User: The target is Phage-Barnase-EndoU-ColicinE5/D-RelE like nuclease 4 domain-containing protein, from Limosilactobacillus reuteri.

Target sequence: MSIKDDLLLEAANKYHSLSGSKLIITLGKRGTTSEIVVDFKPSNFYHLAGLHKLKDIQVVRGHNTANVLNKILKGKLTNAMIEKSSFYNDMKERLKILSEFPDILKSNKLVWKFNKVRISRWTKIPWDYLIDYGIGDNETYVFLRAKGNSNHCFCISAFRKTKDYTRMQVRMTVLKVVLTNDTGDGKTIYQRKG

Starting binder: MSEEELDRLAARYYDELLRLFERVAARYSGYDYDDDEEDPEYDIAFNEVREALIEVIRREGRLLTEEEAARIYRREVLRED

Structure prediction before any mutation:
């Protein structure tokens, strides 16, 4: 019944279902334990959905990208409207990923930390963590950028794997994964035994 | 400046923001950002330059100069100390 429905709206609804939630990942490396906290703010949907790639239409009016998510949820910006862009095919796969995002975030994962000591000559721009959901049909990287020097991160990019971003990076041991809801109640998704 | 005034100014400068971002990114990147379209570096660079533009508009009521954008790119995008 909704197959002809709005892929952009599907992606927005799934991302919005994470609003107020936090993904809390406890990581280990060489006897040291650390924790990262990932939130899902409305303003981050703009880049995750690839709306910034639609260079031939103006999706953002003003400075506040959070309003874009709200316009989509209210039906004021639709998939049919963005399909008119000659850049739509460059970003539509991101919408498919976001339509599955809550399930992807709950799936088995590997975590890599950006290694600036071993920075390849391919990139100089640090992402901070990479979540590899590359098992089975999910084949998705989710990149995290830290807010300043804190352990609070946001998802900056999520896309299907086309090249190996894990080469020469630091594999972290995932010790525990908790997804909280908007009241702070947490559900343990994964706990490493031992 | 009010949030409404900030919105109007940011909207007015949007195309100039895009062009400024592309010039500065090309200056400091060895990658062709259009090569595969699935590159986290482009998303990071665009986001940080846009945030810097908003901050200059909020503080001074004007768009960044190219040299201001270049300094901000090095500090915020590349995290050079």
């Amino acid at each position: 019944m909704s197959i002809k429905d709005d892929l952009l709206l599907e992606a927005a609804n799934k991302y919005h279902s994470l609003s107020g939630s936090k993904l809390i990942i406890t990581l280990g490396k060489r006897g040291t334990t650390s924790e990262i906290v990932v939130d899902f703010k409305p303003s981050n949907f703009y880049h995750l959905a690839g709306l910034h790639k639609l260079k031939d239409i103006q999706v953002v009016r003003g400075h506040n990208t959070a309003n874009v998510l709200n316009k989509i949820l209210k039906g004021k910006l639709t998939n049919a409207m963005i399909e008119k862009s000659s850049f739509y095919n460059d970003m539509k796969e991101r919408l498919k990923i976001l339509s599955e995002f809550p399930d992807i975030l709950k799936s088995n994962k590997l975590v890599w930390k950006f290694n600036k000591v071993r920075i390849s000559r391919w990139t100089k721009i640090p992402w901070d963590y990479l979540i590899d959901y590359g098992i089975g049909d999910n084949e998705t990287y989710v990149f995290l950028r830290a807010k300043g020097n804190s352990n609070h991160c946001f998802c900056i990019s999520a896309f299907r794997k086309t090249k190996d971003y894990t080469r020469m990076q630091v594999r972290m041991t995932v010790l525990k994964v908790v997804l909280t809801n908007d009241t702070g109640d947490g559900k343990t998704i994964y706990q490493r035994k031992g | 400046m009010s949030e409404e005034e900030l919105d109007r100014l940011a909207a007015r400068y949007y195309d100039e923001l895009l062009r400024l971002f592309e010039r500065v990114a090309a200056r400091y990147s060895g990658y062709d950002y259009d090569d595969d379209e699935e590159d986290p570096e482009y998303d990071i660079a665009f986001n940080e330059v846009r945030e810097a533009l908003i901050e200059v508009i909020r503080r001074e009521g004007r768009l960044l100069t190219e040299e201001e954008a270049a300094r901000i790119y090095r500090r915020e995008v590349l995290r050079e100390d």

Model: All structures and binding outcomes here are computed predictions, not measurements.

User: The first step gives the binder isoleucine in place of Leu6, leucine in place of Ile54 and phenylalanine in place of Leu78. What happens?

Model: Predicted affinity falls sharply. Originally, Leu6 in helix 1 and Ile54 in helix 2 rest against target His63, and Leu78 in helix 3 against target Lys124. The variant has no reliable pose, and the responsible replacement is unclear. The starting design remains the reference.

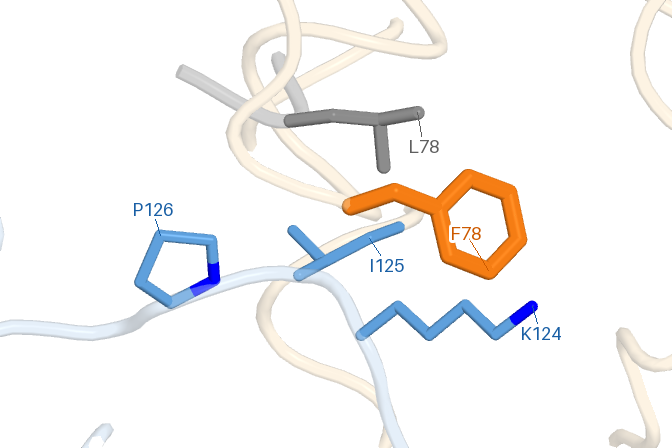
Phenylalanine in place of Leu78, overlaid on the earlier pose near target Lys124 and Ile125, with the old side chain gray, the new orange and target residues blue. Each close-up shows one of several predicted models, with close polar atoms joined by dashes; the description keeps to bonds found in a majority of the models.

User: What about lysine in place of Arg79?

Model: Computed binding goes down steeply. This loop arginine forms a salt bridge with target Asp128, hydrogen-bonds to the target's Ala146 backbone and lies against its Pro126 and Arg145. Lysine keeps the charge but yields no dependable pose, suggesting that arginine's flat, branched tip matters.

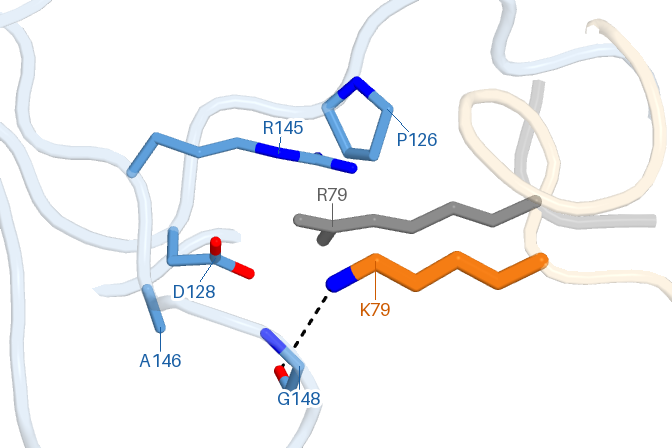
Lysine in place of Arg79, with target Pro126, Asp128, Arg145 and Ala146.

User: And serine in place of Asp39?

Model: Predicted affinity rises, making this the reference. Both loop residues only graze target Phe159 and Tyr165, serine also brushing target Ser157. Binder Glu3 and Asp7 gain packing against target His63. Removing a charge beside aromatic rings may help, though the local contacts explain little.

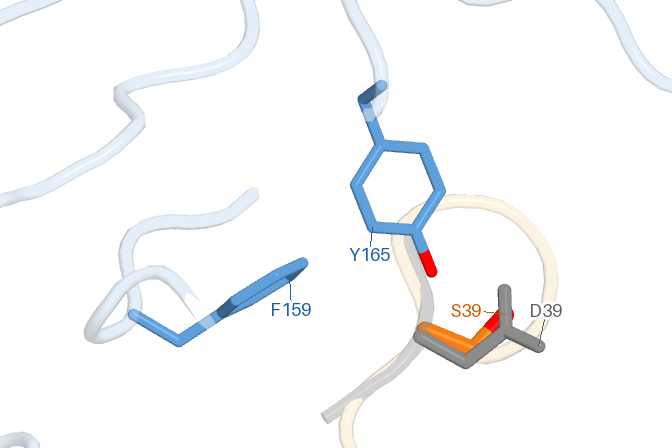
Serine in place of Asp39, with target Phe159 and Tyr165.

User: Next, isoleucine in place of Glu38 and glutamine in place of Ile54?

Model: Computed binding goes far down, with no trustworthy pose. Loop residue Glu38 forms salt bridges with target Lys53 and Arg94, which isoleucine cannot make. Glutamine also brings polarity where Ile54 meets target His63, so either replacement could contribute.

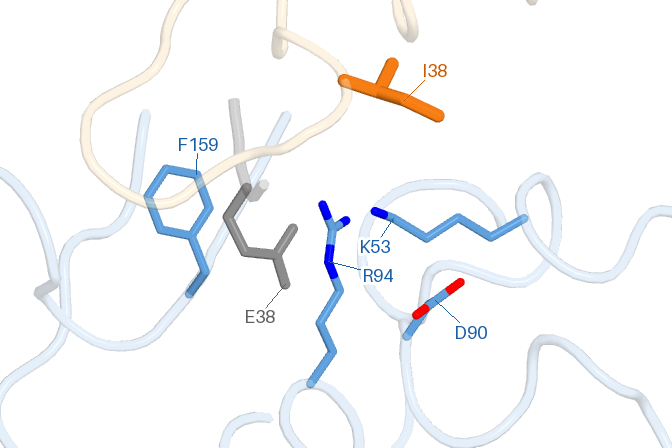
Isoleucine in place of Glu38, overlaid on the earlier pose near target Lys53 and Arg94.

User: How does glutamine in place of Glu38 fare alone?

Model: Predicted affinity falls heavily, and the pose is uncertain. Glutamine has nearly glutamate's shape but no charge, so pairing with target Lys53 and Arg94 probably requires an acid.

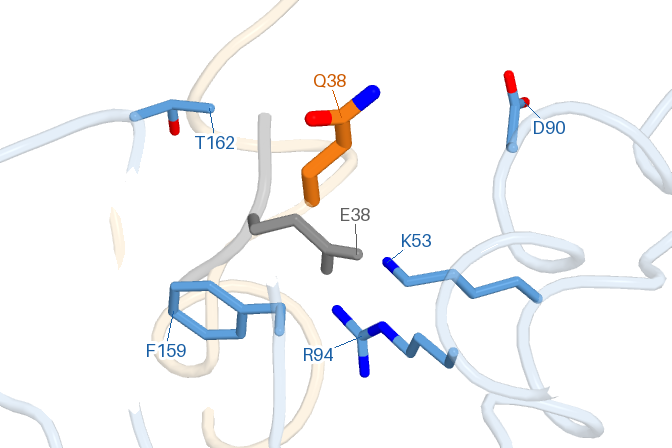
Glutamine in place of Glu38, with target Lys53, Arg94 and Phe159.

User: What about aspartate in place of Tyr31 and phenylalanine in place of Ala45?

Model: Computed binding holds about level, so the reference stays. Loop residue Tyr31 lies against target Trp122 and hydrogen-bonds to its backbone, whereas aspartate makes a backbone-to-backbone bond with target Arg121. In helix 2, Ala45 grazes target Ile125, and phenylalanine finds no lasting partner. Contacts gained and lost elsewhere may balance out.

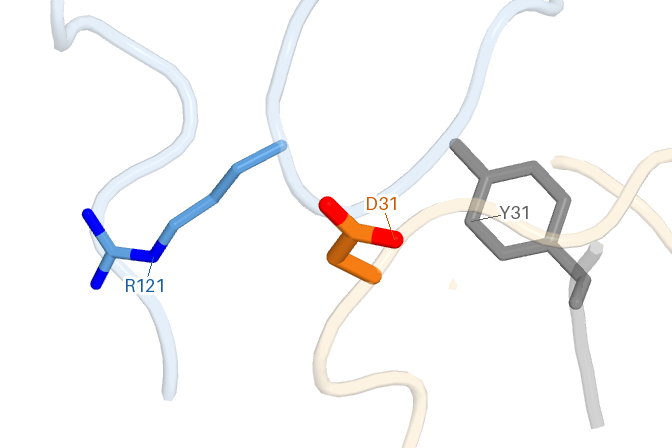
Aspartate in place of Tyr31 near target Arg121, with the old binder overlaid on the new pose.

User: And aspartate in place of Glu22 with serine in place of Glu38?

Model: There is a large fall in predicted affinity, and no credible pose. Glu22 in helix 1 only skims target Lys55, so the likelier cause is losing Glu38's charge beside target Lys53 and Arg94.

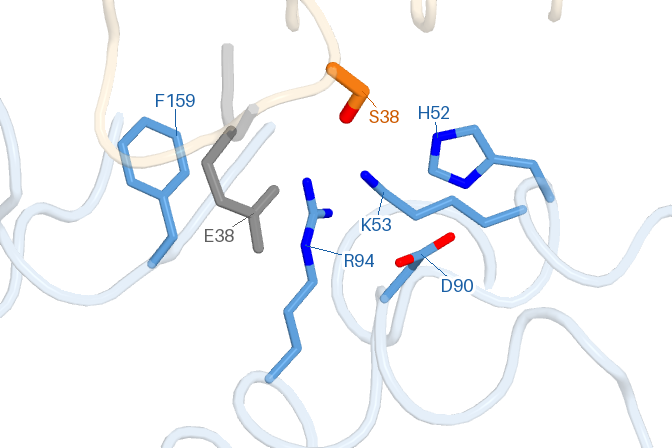
Serine in place of Glu38, overlaid on the earlier pose near target Lys53 and Arg94.

User: Suppose the binder takes valine in place of Tyr14 and serine in place of Tyr42.

Model: Computed binding goes down sharply. Tyr14 in helix 1 leans on target Arg61 and hydrogen-bonds to the target's His52 backbone, while Tyr42 in helix 2 rests against that histidine. Smaller side chains plausibly cannot reach these partners, but no reliable pose shows this.

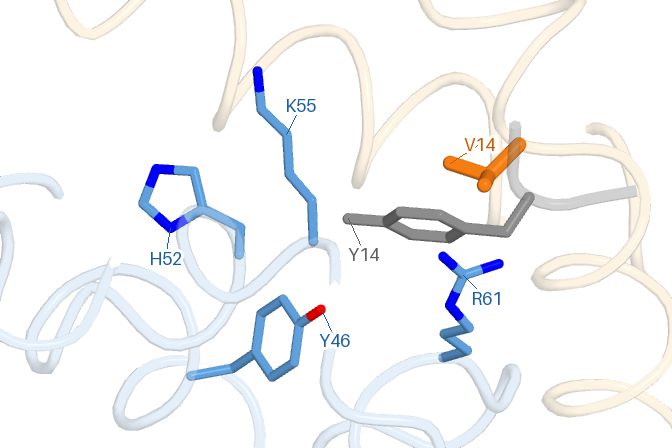
Valine in place of Tyr14, overlaid on the earlier pose near target His52 and Arg61.

User: What follows from glutamine in place of Asp15 and lysine in place of Leu18?

Model: Predicted affinity falls a long way, leaving the pose unresolved. In helix 1, Asp15 pairs with target Arg61 and Leu18 touches target Lys55. Losing an acid and adding a base probably suits this positive patch poorly.

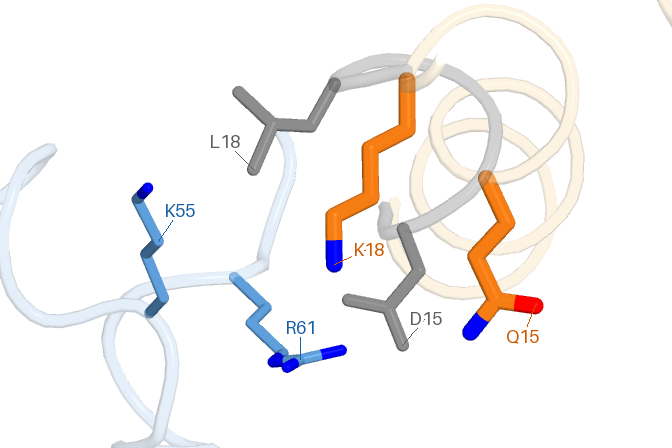
Glutamine in place of Asp15 and lysine in place of Leu18, overlaid on the earlier pose near target Lys55 and Arg61.

User: How about aspartate in place of Glu38, histidine in place of Phe46 and asparagine in place of Arg50?

Model: Computed binding goes up, and all three enter the reference. Asp38 keeps the salt bridges to target Lys53 and Arg94, though the backbone bond to target Tyr165 disappears. In helix 2, His46 retains phenylalanine's packing on target His52 and adds packing and a hydrogen bond with target His47. Asn50 trades arginine's bond to the target's Gly62 backbone for bonds to target His63. No replacement can be credited alone.

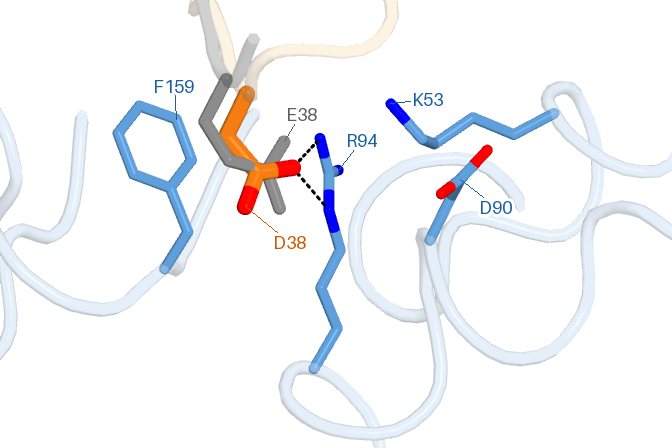
Aspartate in place of Glu38, with target Lys53, Arg94 and Phe159.

User: Now tryptophan in place of Asp7, tryptophan in place of Tyr33 and proline in place of Ala45?

Model: Predicted affinity falls steeply. Asp7 in helix 1 hydrogen-bonds to target Asn64 and Asn67 and pairs with target Lys71, whereas tryptophan merely brushes target Gly62. Loop residue Trp33 loses tyrosine's faint touch on target Ile125. Pro45 packs against that isoleucine but may distort helix 2, and binder His46 loses its bond to target His47.

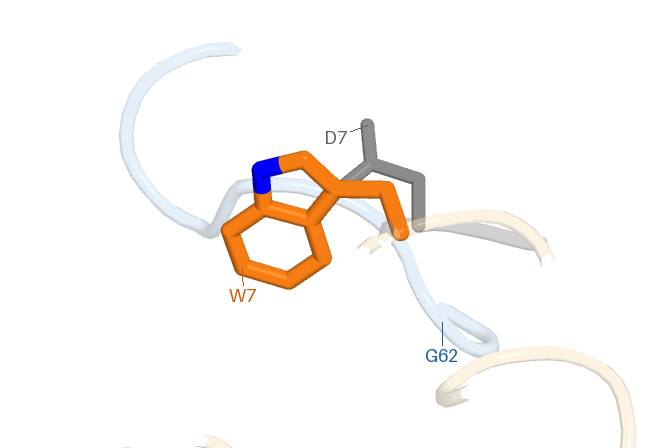
Tryptophan in place of Asp7 near target Gly62, with the old binder overlaid on the new pose.

User: And aspartate in place of Pro40 with tyrosine in place of Ile44?

Model: Down goes computed binding, by a wide margin and without a dependable pose. In helix 2, Pro40 nestles among target Trp127, Phe143, Phe159 and Tyr165, and Ile44 against target Ile125, Trp127, Arg145 and Ile156. This largely hydrophobic surface may reject the charge, the extra bulk or both.

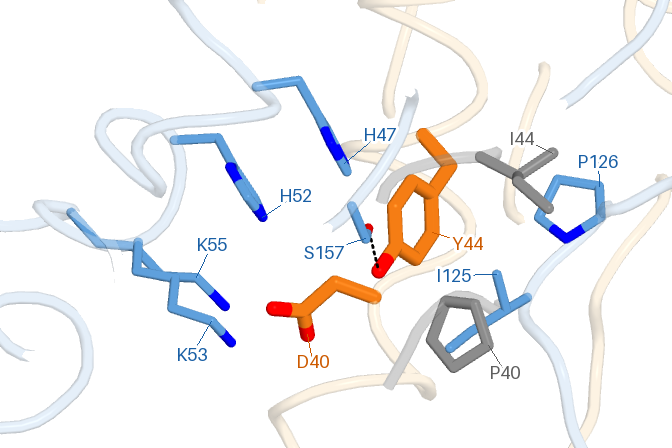
Aspartate in place of Pro40 and tyrosine in place of Ile44, with target His47, His52, Ile125 and Ser157.

User: What about glutamine in place of Glu3 and asparagine in place of Asp7?

Model: Predicted affinity falls. Both helix 1 acids hydrogen-bond to target Asn64, which the amides only graze. Asp7's links to target Asn67 and Lys71 also vanish, and a new salt bridge from binder Glu22 to target Lys55 apparently cannot compensate.

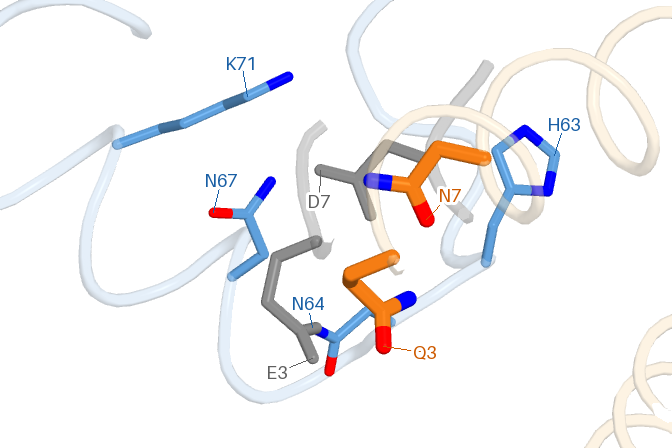
Glutamine in place of Glu3 and asparagine in place of Asp7, with target Asn64, Asn67 and Lys71.

User: Then histidine in place of Tyr14, leucine in place of Glu41 and tyrosine in place of Arg79?

Model: Computed binding goes down markedly, with no reliable pose. Tyr14 rests on target Arg61 and His63, Glu41 in helix 2 hydrogen-bonds to target Thr123, and Arg79 pairs with target Asp128. Given the lysine result, losing Arg79 might suffice, but the others could contribute.

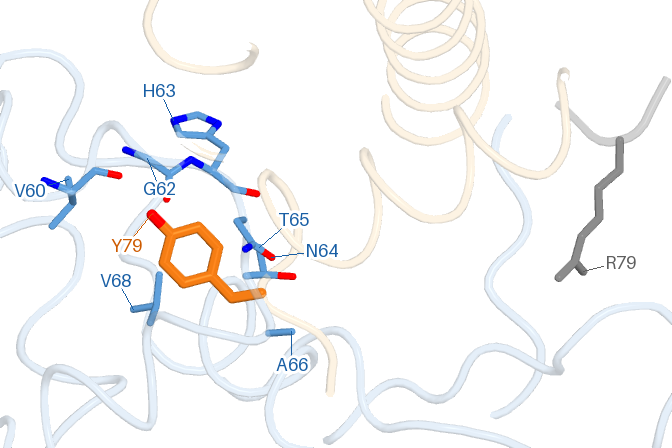
Tyrosine in place of Arg79, overlaid on the earlier pose, with target Gly62, His63 and Asn64.

User: What do phenylalanine in place of Tyr33 and leucine in place of Asn50 do?

Model: Predicted affinity rises, and both join the reference. Phe33 makes no lasting target contact, where tyrosine grazed target Ile125. Leu50 gives up asparagine's bonds to target His63 and settles against target Gly62. Binder Val77 gains a backbone bond to target Arg145, while binder Glu48 loses its salt bridge there. Leucine may suit the exposed glycine, but its effect is not isolated.

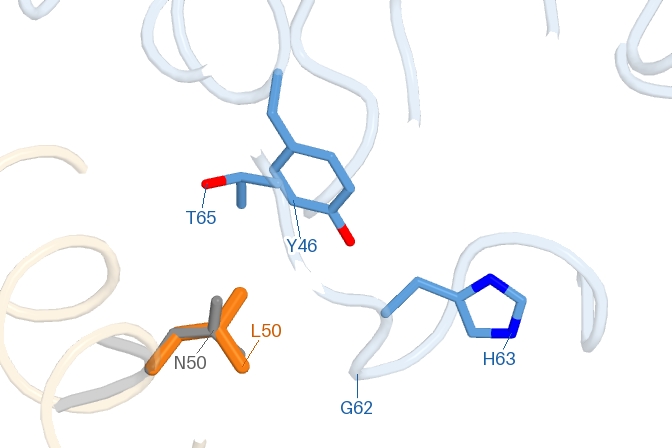
Leucine in place of Asn50, with target Gly62 and His63.

User: And serine in place of Asp34?

Model: Computed binding is essentially unchanged, so the reference stands. Neither loop residue holds a target contact, and a new salt bridge from binder Asp36 to target Lys55 brings no evident gain.

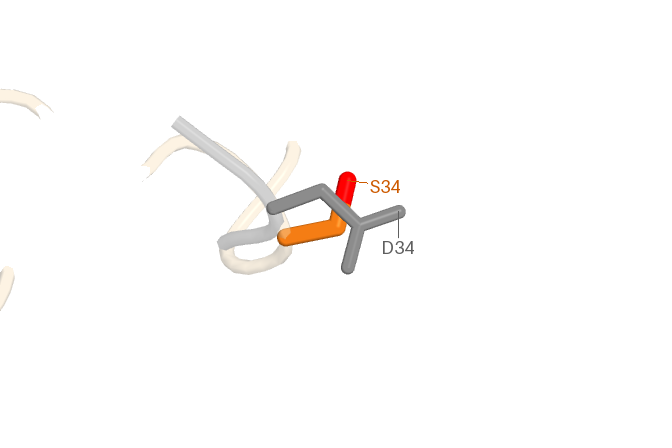
Serine in place of Asp34, with no target residue close enough to draw.

User: Which design is best overall?

Model: The current reference, carrying Phe33, Asp38, Ser39, His46 and Leu50. Its predicted affinity is far above the start, with a confidently modelled interface.

Final binder: MSEEELDRLAARYYDELLRLFERVAARYSGYDFDDDEDSPEYDIAHNEVLEALIEVIRREGRLLTEEEAARIYRREVLRED

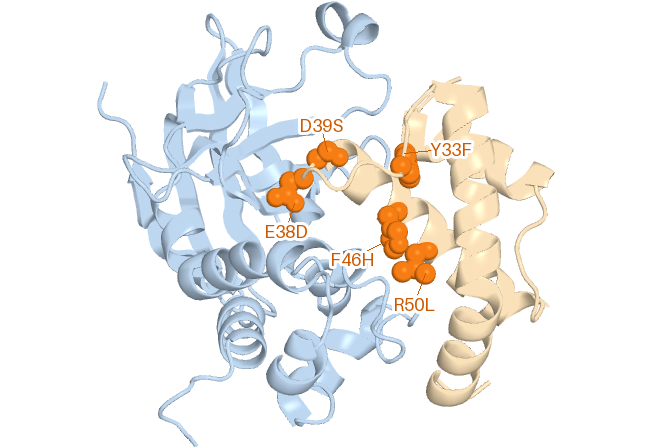
The final complex, target pale blue and binder pale orange, with side chains that differ from the start as orange spheres.

User: What does this target want from a binder?

Model: The predictions most clearly favor an acid at binder position 38, facing target Lys53 and Arg94, arginine at 79 by target Asp128, and serine over aspartate at 39.

Combined replacements suggest keeping compact hydrophobic residues at binder positions 40 and 44 against the target's aromatic patch, tyrosines at 14 and 42, and acids at 3, 7 and 15 for target Asn64, Lys71 and Arg61. Binder His46 and Leu50 appear to suit target His47 and Gly62. Binder Asp43 bonds to target His52, Ser157 and Arg94, but is untested.

The predictions argue against neutralizing those acids, substituting lysine at 79, or adding charge and bulk at 40 and 44.